# Side-chain swaps in a minibinder against GroES

The target was the bacterial co-chaperonin GroES.

Target sequence: MKIRPIGKRVLIKLIKEEEKTASGIILPGAGDKDKPNMGEVIAVGTGEDMPNIKPGEKIIYSKYAGTEIKDGEEKYLVLNIEDVLAIID

Starting binder sequence: SPRARFRRDRALLERLLRALAVVEADPALRRAAREEDLGQPIGKARERMRELLAQARSPEDLEDGMEVRAFLIRKMRRNAELRAVVDRYVGQ

The two are predicted to dock like this:
């Protein structure tokens, strides 16, 4: 399945395990349900005044935000750009 | 006091639950929520709030719920129809 976000939205893939112990970084809120606030941008929607966010970049997003979409075993999140808090370089 | 804060926060979360139930019961409000990208967040918040209120015994047990509340109220107030629900059921 190919997902194209519409409007001021981004599609991200959630980032998981390899980030929690290798560098000593543990994401807050990664407790019971494994809900990291981090994802990799897969696609960017079309909207006016969009931040300069590109596929492949990693972002931090607002806790509780977004619409989760499953494609097979892959989980994606569609976020309004307002809920993107930071780009990780 | 901790007991008074617990009762206050619990009441605030119970009011939020009623507001969210109203949104999900009304097709026009559900559409408004989806337009704000709040469809799944509202559903998930209702489930979390029910569990949290059933089990909570102290103000600390409600902190996650108060964070969800702050997020949802902020987002819902951006939409006129959802703001009206917030004003009516959550209000103060």
């Amino acid at each position: 399945m190919k997902i194209r976000p519409i409007g001021k939205r981004v599609l991200i893939k959630l980032i998981k395990e390899e980030e929690k112990t290798a560098s000593g970084i543990i994401l807050p809120g990664a407790g019971d349900k494994d809900k990291p606030n981090m994802g990799e941008v897969i696609a960017v929607g079309t909207g006016e005044d969009m931040p300069n966010i590109k596929p492949g970049e990693k972002i931090i997003y607002s806790k509780y935000a977004g619409t989760e979409i499953k494609d097979g075993e892959e989980k994606y999140l569609v976020l309004n750009i307002e809920d993107v808090l930071a780009i990780i370089d | 006091s901790p007991r008074a804060r617990f009762r206050r926060d619990r009441a605030l979360l119970e009011r939020l639950l009623r507001a969210l139930a109203v949104v999900e019961a009304d097709p026009a409000l559900r559409r408004a929520a989806r337009e704000e990208d709040l469809g799944q967040p509202i559903g998930k918040a209702r489930e979390r709030m029910r569990e949290l209120l059933a089990q909570a015994r102290s103000p600390e047990d409600l902190e996650d719920g108060m964070e969800v509340r702050a997020f949802l109220i902020r987002k819902m107030r951006r939409n006129a129809e959802l703001r009206a629900v917030v004003d009516r059921y959550v209000g103060q």

All structures and outcomes described here were predicted by computation, and none was measured.

## Glu35 to Lys and Gln40 to Ala

Swapping the binder's Glu35 to Lys and Gln40 to Ala was predicted to impair binding. Gln40, in helix 3, had rested against the target's Thr67 and Glu68 and hydrogen-bonded to the latter's backbone, which an alanine side chain cannot do. Glu35, in helix 2, had only grazed the target's Arg9. The variant had no reliable placement, and the starting design remained the incumbent.

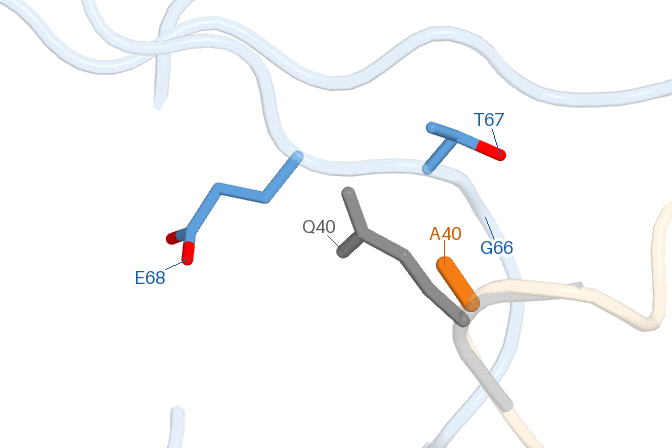
Gln40 to Ala beside Gly66, Thr67 and Glu68, with the old side chain gray, the new one orange and target residues blue. Only one of the repeated predictions is pictured each time, with dashes for its possible hydrogen bonds; the text counts only contacts that most of the models share.

## Gln40 to Lys and Lys75 to Asn

Gln40 to Lys with Lys75 to Asn was predicted to be severely damaging. Lys75, in helix 4, had formed salt bridges with the target's Glu82 and Asp83, and asparagine is shorter and uncharged. Lysine at position 40 also lacked the amide that had bonded to the target backbone. Either loss could explain why no convincing complex emerged.

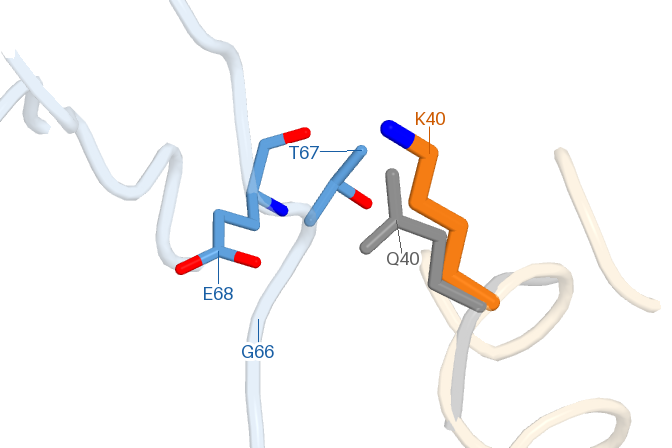
Gln40 to Lys, laid onto the incumbent's pose, near the target's Gly66, Thr67 and Glu68.

## Asp64 to Ile and Glu67 to Gln

A large impairment of binding was predicted for Asp64 to Ile with Glu67 to Gln. In helix 4, Asp64 had paired with the target's Lys63, while Glu67 had hydrogen-bonded to and leaned on the target's Tyr64. Removing both negative charges beside a lysine may be why the binder's position became uncertain.

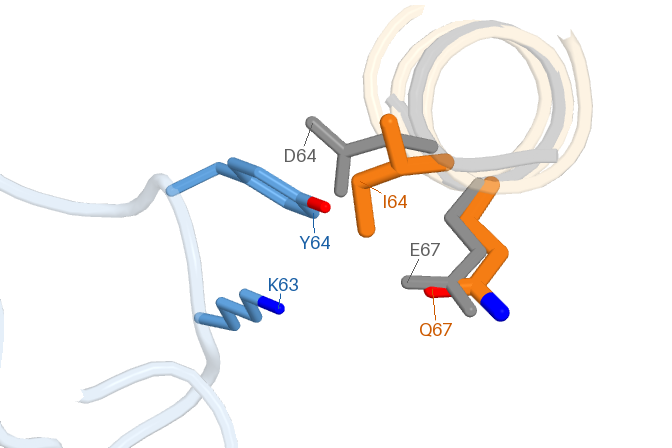
Asp64 to Ile and Glu67 to Gln, superposed on the incumbent's pose, with the target's Lys63 and Tyr64.

## Asp37 to His and Pro41 to His

Changing Asp37 to His and Pro41 to His was predicted to be highly damaging. From a binder loop, Asp37 had made a salt bridge with the target's Arg9 and a hydrogen bond to its Asn80. Pro41, in helix 3, had lain against the target's Gly66. Histidine lacks the charge of the first and the compactness of the second, and no dependable binding mode was found.

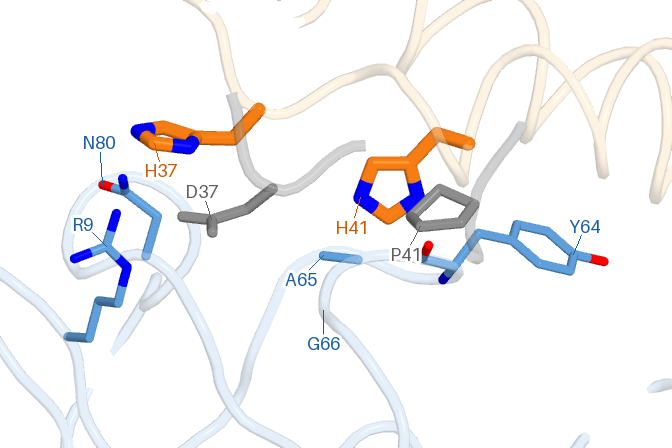
Asp37 to His and Pro41 to His among the target's Arg9, Tyr64, Ala65, Gly66 and Asn80.

## Asp64 to Phe, Glu67 to Leu and Val68 to Asn

Together, Asp64 to Phe, Glu67 to Leu and Val68 to Asn were predicted to impair binding severely. Val68 had joined Glu67 in packing against the target's Tyr64. Hydrophobic side chains might seem suited to that ring, but these could supply neither the salt bridge to Lys63 nor the hydrogen bond to the tyrosine. The variant could not be placed with confidence.

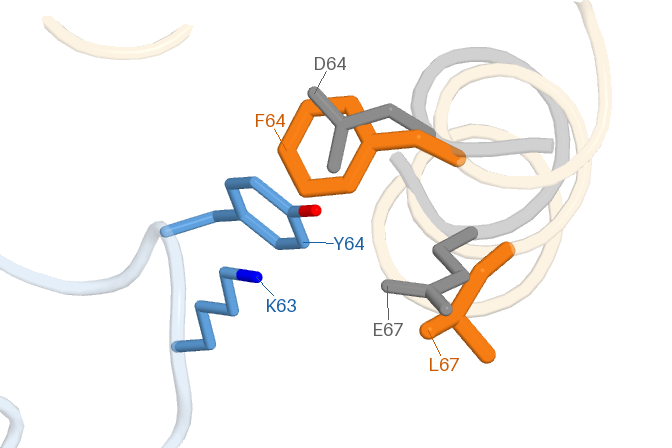
Asp64 to Phe and Glu67 to Leu, overlaid on the incumbent's pose, beside the target's Lys63 and Tyr64.

## Asp37 to Ser, Gln40 to Ser and Lys75 to Asn

The variant carrying Asp37 to Ser, Gln40 to Ser and Lys75 to Asn was predicted to impair binding greatly. The replacements were polar, but short and neutral. They probably could not maintain the links to the target's Arg9, Glu68 backbone and acidic Glu82 and Asp83, and the modelled complex was unreliable.

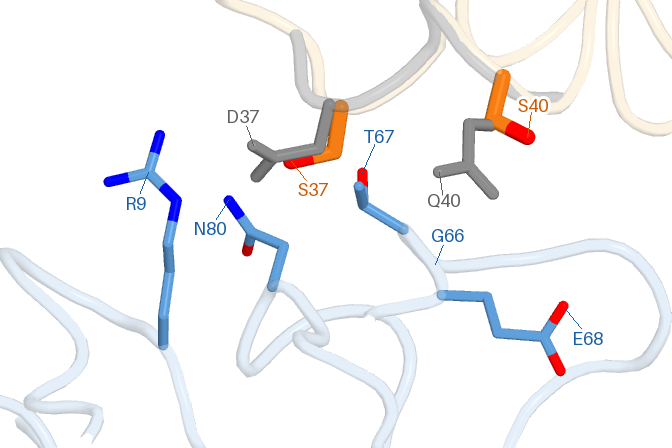
Asp37 to Ser and Gln40 to Ser, laid onto the incumbent's pose, with the target's Arg9, Gly66, Thr67, Glu68 and Asn80.

## Glu35 to Trp, Asp37 to Asn and Asp64 to Asn

Glu35 to Trp, Asp37 to Asn and Asp64 to Asn were jointly predicted to be very damaging. Asparagine keeps the shape of aspartate without its charge, so the lack of a credible pose suggested that pairing with the target's Arg9 or Lys63 mattered. The bulky tryptophan could also have contributed.

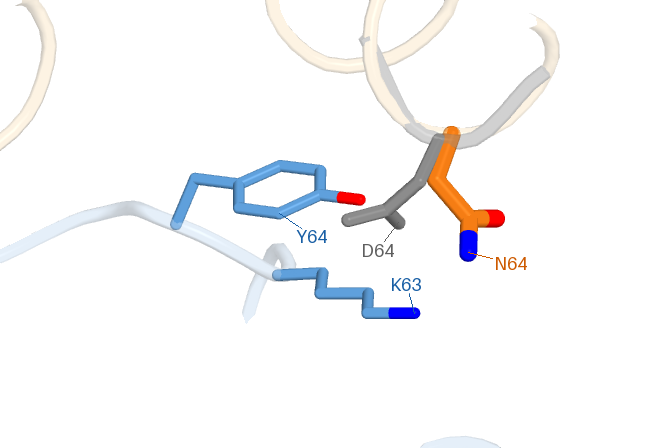
Asp64 to Asn, superposed on the incumbent's pose, near the target's Lys63 and Tyr64.

## Lys75 to Arg and Arg78 to Lys

Swapping Lys75 to Arg and Arg78 to Lys was predicted to improve binding. Where Lys75 had bridged the target's Glu82 and Asp83, Arg75 paired with Asp83 and packed against it. Lys78, also in helix 4, kept its predecessor's salt bridge to Glu82 and added packing there.

Elsewhere, the binder's Asp37 settled against Arg9 and Asn80, and its Phe71 reached the target's Ser62. A closer fit with both charges preserved may explain the gain. This variant became the incumbent.

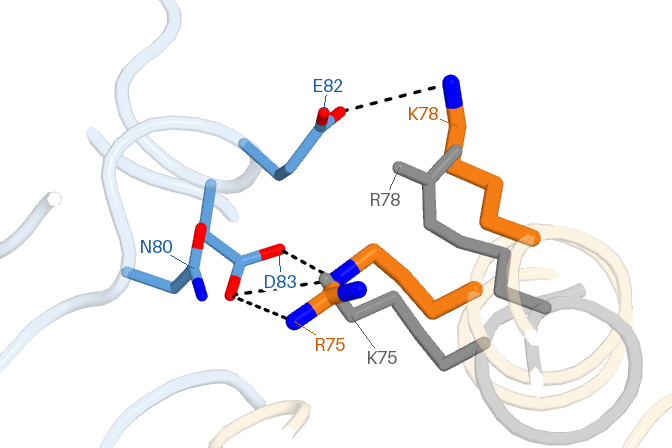
Lys75 to Arg and Arg78 to Lys facing the target's Asn80, Glu82 and Asp83.

## Glu35 to Lys, Pro41 to Thr and Glu67 to His

Binding was predicted to be greatly impaired by Glu35 to Lys, Pro41 to Thr and Glu67 to His. In the incumbent, Pro41 covered the target's Ala65 and Gly66, and Glu67 paired with Lys63 as well as engaging Tyr64. The swaps removed a rigid ring and an acid from that target loop's surroundings, and put a positive charge near Arg9. No trustworthy pose resulted, so the incumbent stood.

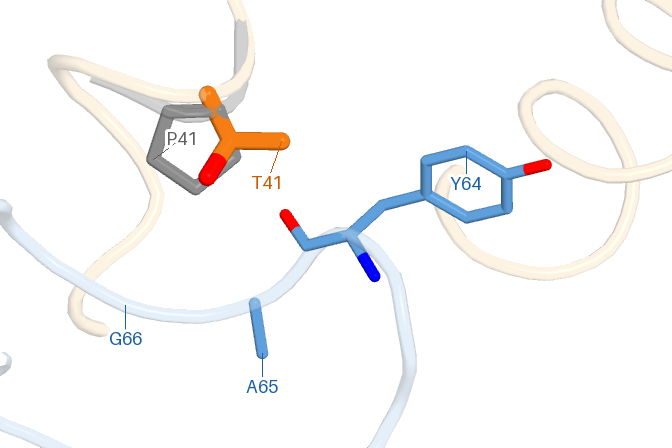
Pro41 to Thr, overlaid on the incumbent's pose, beside the target's Tyr64, Ala65 and Gly66.

## Arg34 to Glu and Lys78 to Arg

Arg34 to Glu with Lys78 to Arg was predicted to be damaging. Position 34, in helix 2, made no lasting contact with either side chain. Arg78 kept the salt bridge to the target's Glu82 but lost the packing, while the binder's Lys44 gained contact with the target's Tyr64. These small shifts did not clearly explain the result.

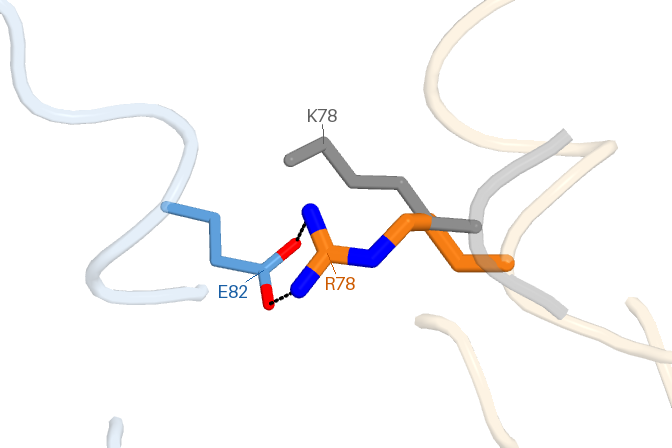
Lys78 to Arg opposite the target's Glu82.

## Glu36 to Asn, Asp37 to Ala and Glu67 to Asn

The combination of Glu36 to Asn, Asp37 to Ala and Glu67 to Asn was predicted to impair binding severely. Glu36, in helix 2, had merely brushed the target's Asn80. The likelier causes were the loss of Asp37's carboxylate from Arg9 and Asn80, and of Glu67's from Lys63 and Tyr64. The binder found no secure position.

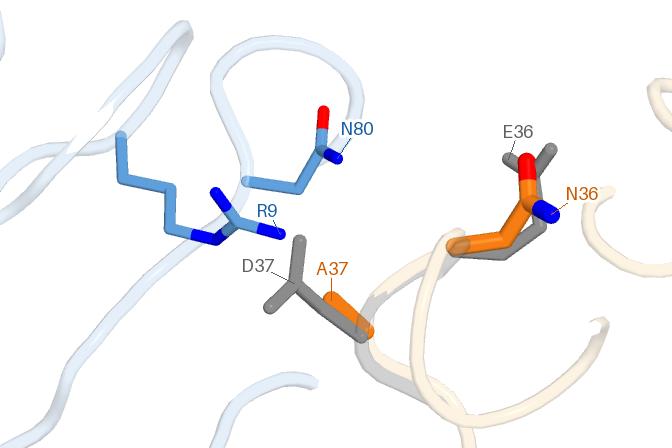
Glu36 to Asn and Asp37 to Ala, laid onto the incumbent's pose, near the target's Arg9 and Asn80.

## Arg50 to Ala, Val68 to Gln and Lys78 to Arg

Arg50 to Ala, Val68 to Gln and Lys78 to Arg were together predicted to be advantageous. Position 50, in helix 3, stayed clear of the target. Gln68 packed against the target's Tyr64 as valine had, and the binder's Asp64 gained packing and a backbone hydrogen bond with that tyrosine, a possible source of the improvement.

Arg78 again kept only the salt bridge to Glu82. Since this swap had now accompanied both a loss and a gain, it was probably not decisive. All three swaps passed into the new incumbent.

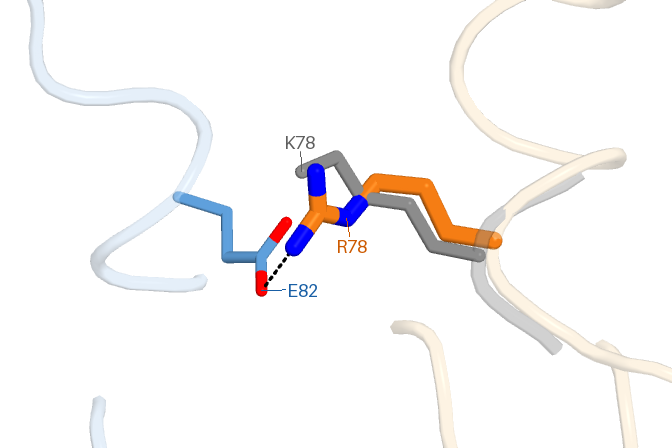
Lys78 to Arg beside the target's Glu82.

## Arg34 to Lys and Arg74 to Glu

For Arg34 to Lys with Arg74 to Glu, the predicted effect was strongly damaging. Arg34 had just reached the target's Arg9, and Arg74, in helix 4, had skimmed its Ser62. Neither replacement held a contact. Packing was also lost between Asp37 and the target's Arg9 and Asn80, and between Arg75 and its Asp83, suggesting that peripheral swaps can loosen the main interface.

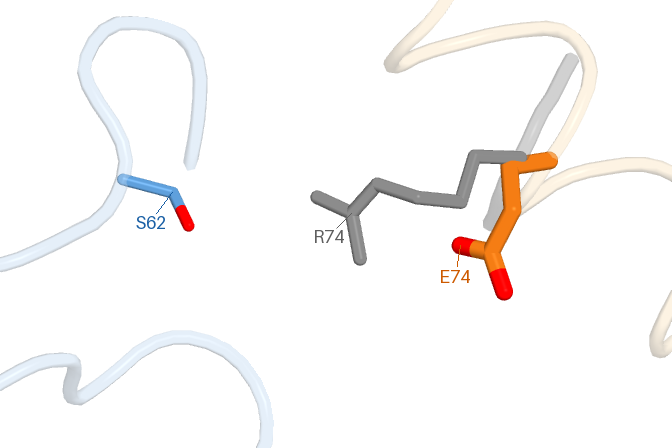
Arg74 to Glu near the target's Ser62.

## Gly43 to Ala and Met49 to Ile

Gly43 to Ala with Met49 to Ile was predicted to improve binding. Neither helix 3 position steadily touched the target before or after, so contacts did not explain the gain. Alanine favors helices more than glycine does and may have steadied the segment carrying Gln40, Pro41 and Lys44, although isoleucine could also have helped. The variant became the incumbent.

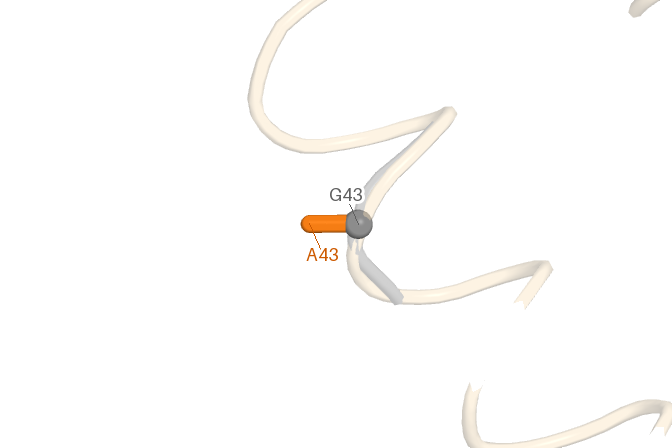
Gly43 to Ala, with no target residue close enough to be drawn.

## Glu67 to Ala, Gln68 to Phe and Arg75 to Thr

Swapping Glu67 to Ala, Gln68 to Phe and Arg75 to Thr was predicted to impair binding. Ala67 and Phe68 still packed against the target's Tyr64, but Glu67's hydrogen bond to it and salt bridge to Lys63 were gone. Thr75 hardly reached Asp83, whereas arginine had bridged both Glu82 and Asp83. The binder's Arg78 picked up Asp83 and packed against Glu82, apparently without making up the difference.

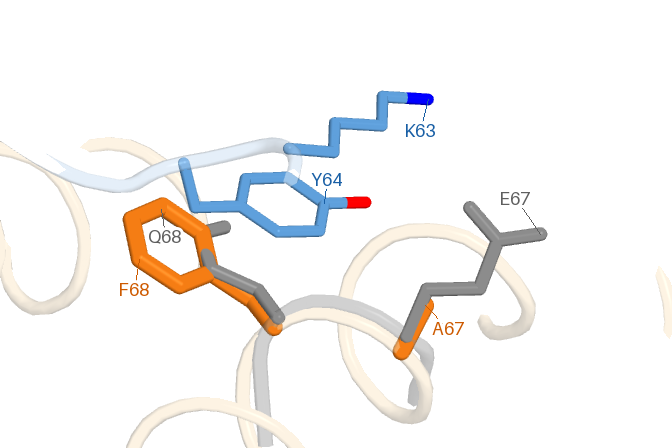
Glu67 to Ala and Gln68 to Phe beside the target's Lys63 and Tyr64.

## Glu35 to Arg, Ala45 to Gly and Arg75 to Lys

A damaging effect was predicted for Glu35 to Arg, Ala45 to Gly and Arg75 to Lys. Arg35 lost the faint contact with the target's Arg9, and Gly45, away from the target, may have made helix 3 more flexible. Lys75 kept the salt bridge to Asp83 but neither the packing there nor the link to Glu82. Asp37 also stopped packing against the target's Arg9 and Asn80, and Phe71 against its Ser62.

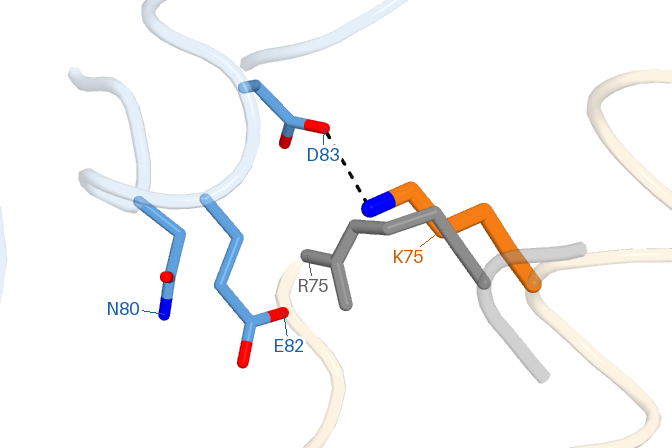
Arg75 to Lys with the target's Asn80, Glu82 and Asp83.

## Asp37 to Glu and Arg75 to Lys

Asp37 to Glu with Arg75 to Lys was predicted to be severely damaging, although both swaps conserved charge. Glu37 still paired with the target's Arg9, but lost the packing and the hydrogen bond to Asn80. Lys75 bridged Glu82 and Asp83 without packing against the latter. Pro41, Asp64 and Phe71 each gave up some packing along the target's Ser62 to Ala65 loop. Side-chain length and shape thus appeared to matter alongside charge.

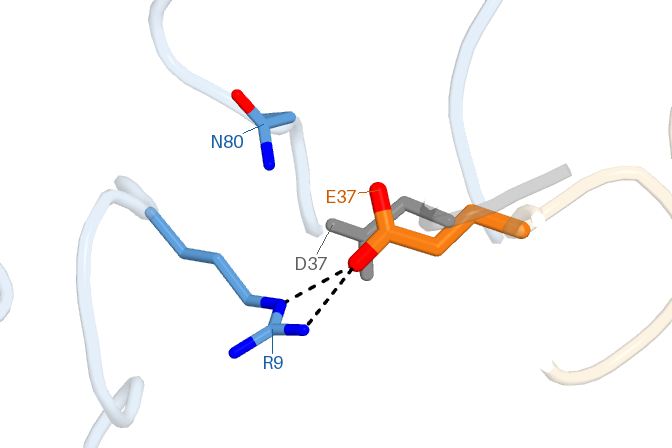
Asp37 to Glu beside the target's Arg9 and Asn80.

## Gln40 to Arg and Asp64 to Tyr

Gln40 to Arg with Asp64 to Tyr was predicted to impair binding greatly. Gln40 had been fitted against the target's Thr67 and the Glu68 backbone, while Asp64 had paired with Lys63 and both hydrogen-bonded to and packed against Tyr64. The larger replacements probably disturbed these arrangements, and no well-defined complex was obtained. The incumbent was retained.

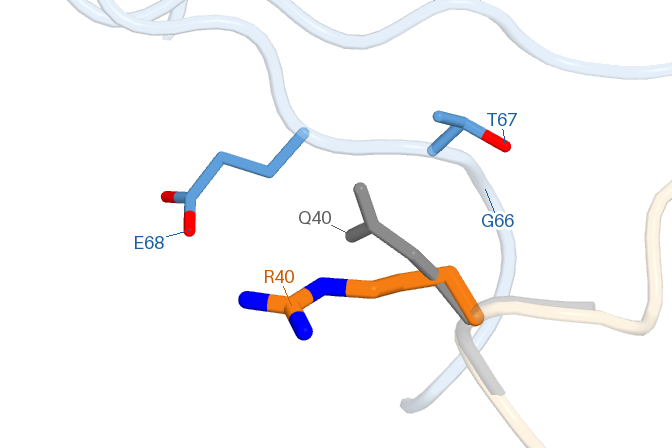
Gln40 to Arg, superposed on the incumbent's pose, near the target's Gly66, Thr67 and Glu68.

## The resulting design and what GroES asks of a binder

The best design carried Gly43 to Ala, Met49 to Ile, Arg50 to Ala, Val68 to Gln and Lys75 to Arg. Its interface was modelled with confidence, and it was predicted to bind far better than the starting design.

Final binder sequence: SPRARFRRDRALLERLLRALAVVEADPALRRAAREEDLGQPIAKARERIAELLAQARSPEDLEDGMEQRAFLIRRMRRNAELRAVVDRYVGQ

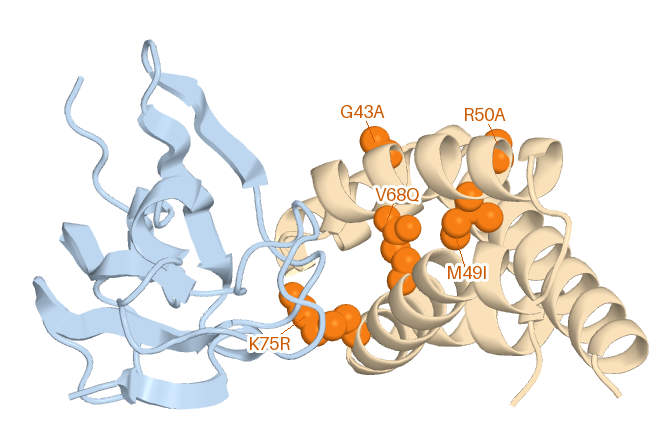
The final complex, with the target pale blue, the binder pale orange and side chains that differ from the start as orange spheres.

Because swaps always came in groups, no single one was isolated. Taken together, the predictions favored a short acid at binder position 37, where aspartate served both the target's Arg9 and Asn80. They favored acids at binder positions 64 and 67 for the target's Lys63 and Tyr64, with Gln68 and the unvaried Phe71 packing against the tyrosine. The target's Glu82 and Asp83 called for long, basic side chains, preferably arginine at 75 and either arginine or lysine at 78.

Along the target's Ala65 to Glu68 stretch, the predictions favored a compact proline at binder position 41 and a glutamine at 40 to bond with the backbone. Lys44, also never varied, paired with the target's Glu68. Alanine rather than glycine at positions 43 and 45 may have supported this helix.

The predictions argued against neutralizing the interface charges, lengthening Asp37, replacing Gln40 or Pro41, and trading the acids around the target's Tyr64 for hydrophobic groups. They also counselled care at the rim, since every variant that altered the binder's Arg34, Glu35 or Arg74 was predicted to impair binding.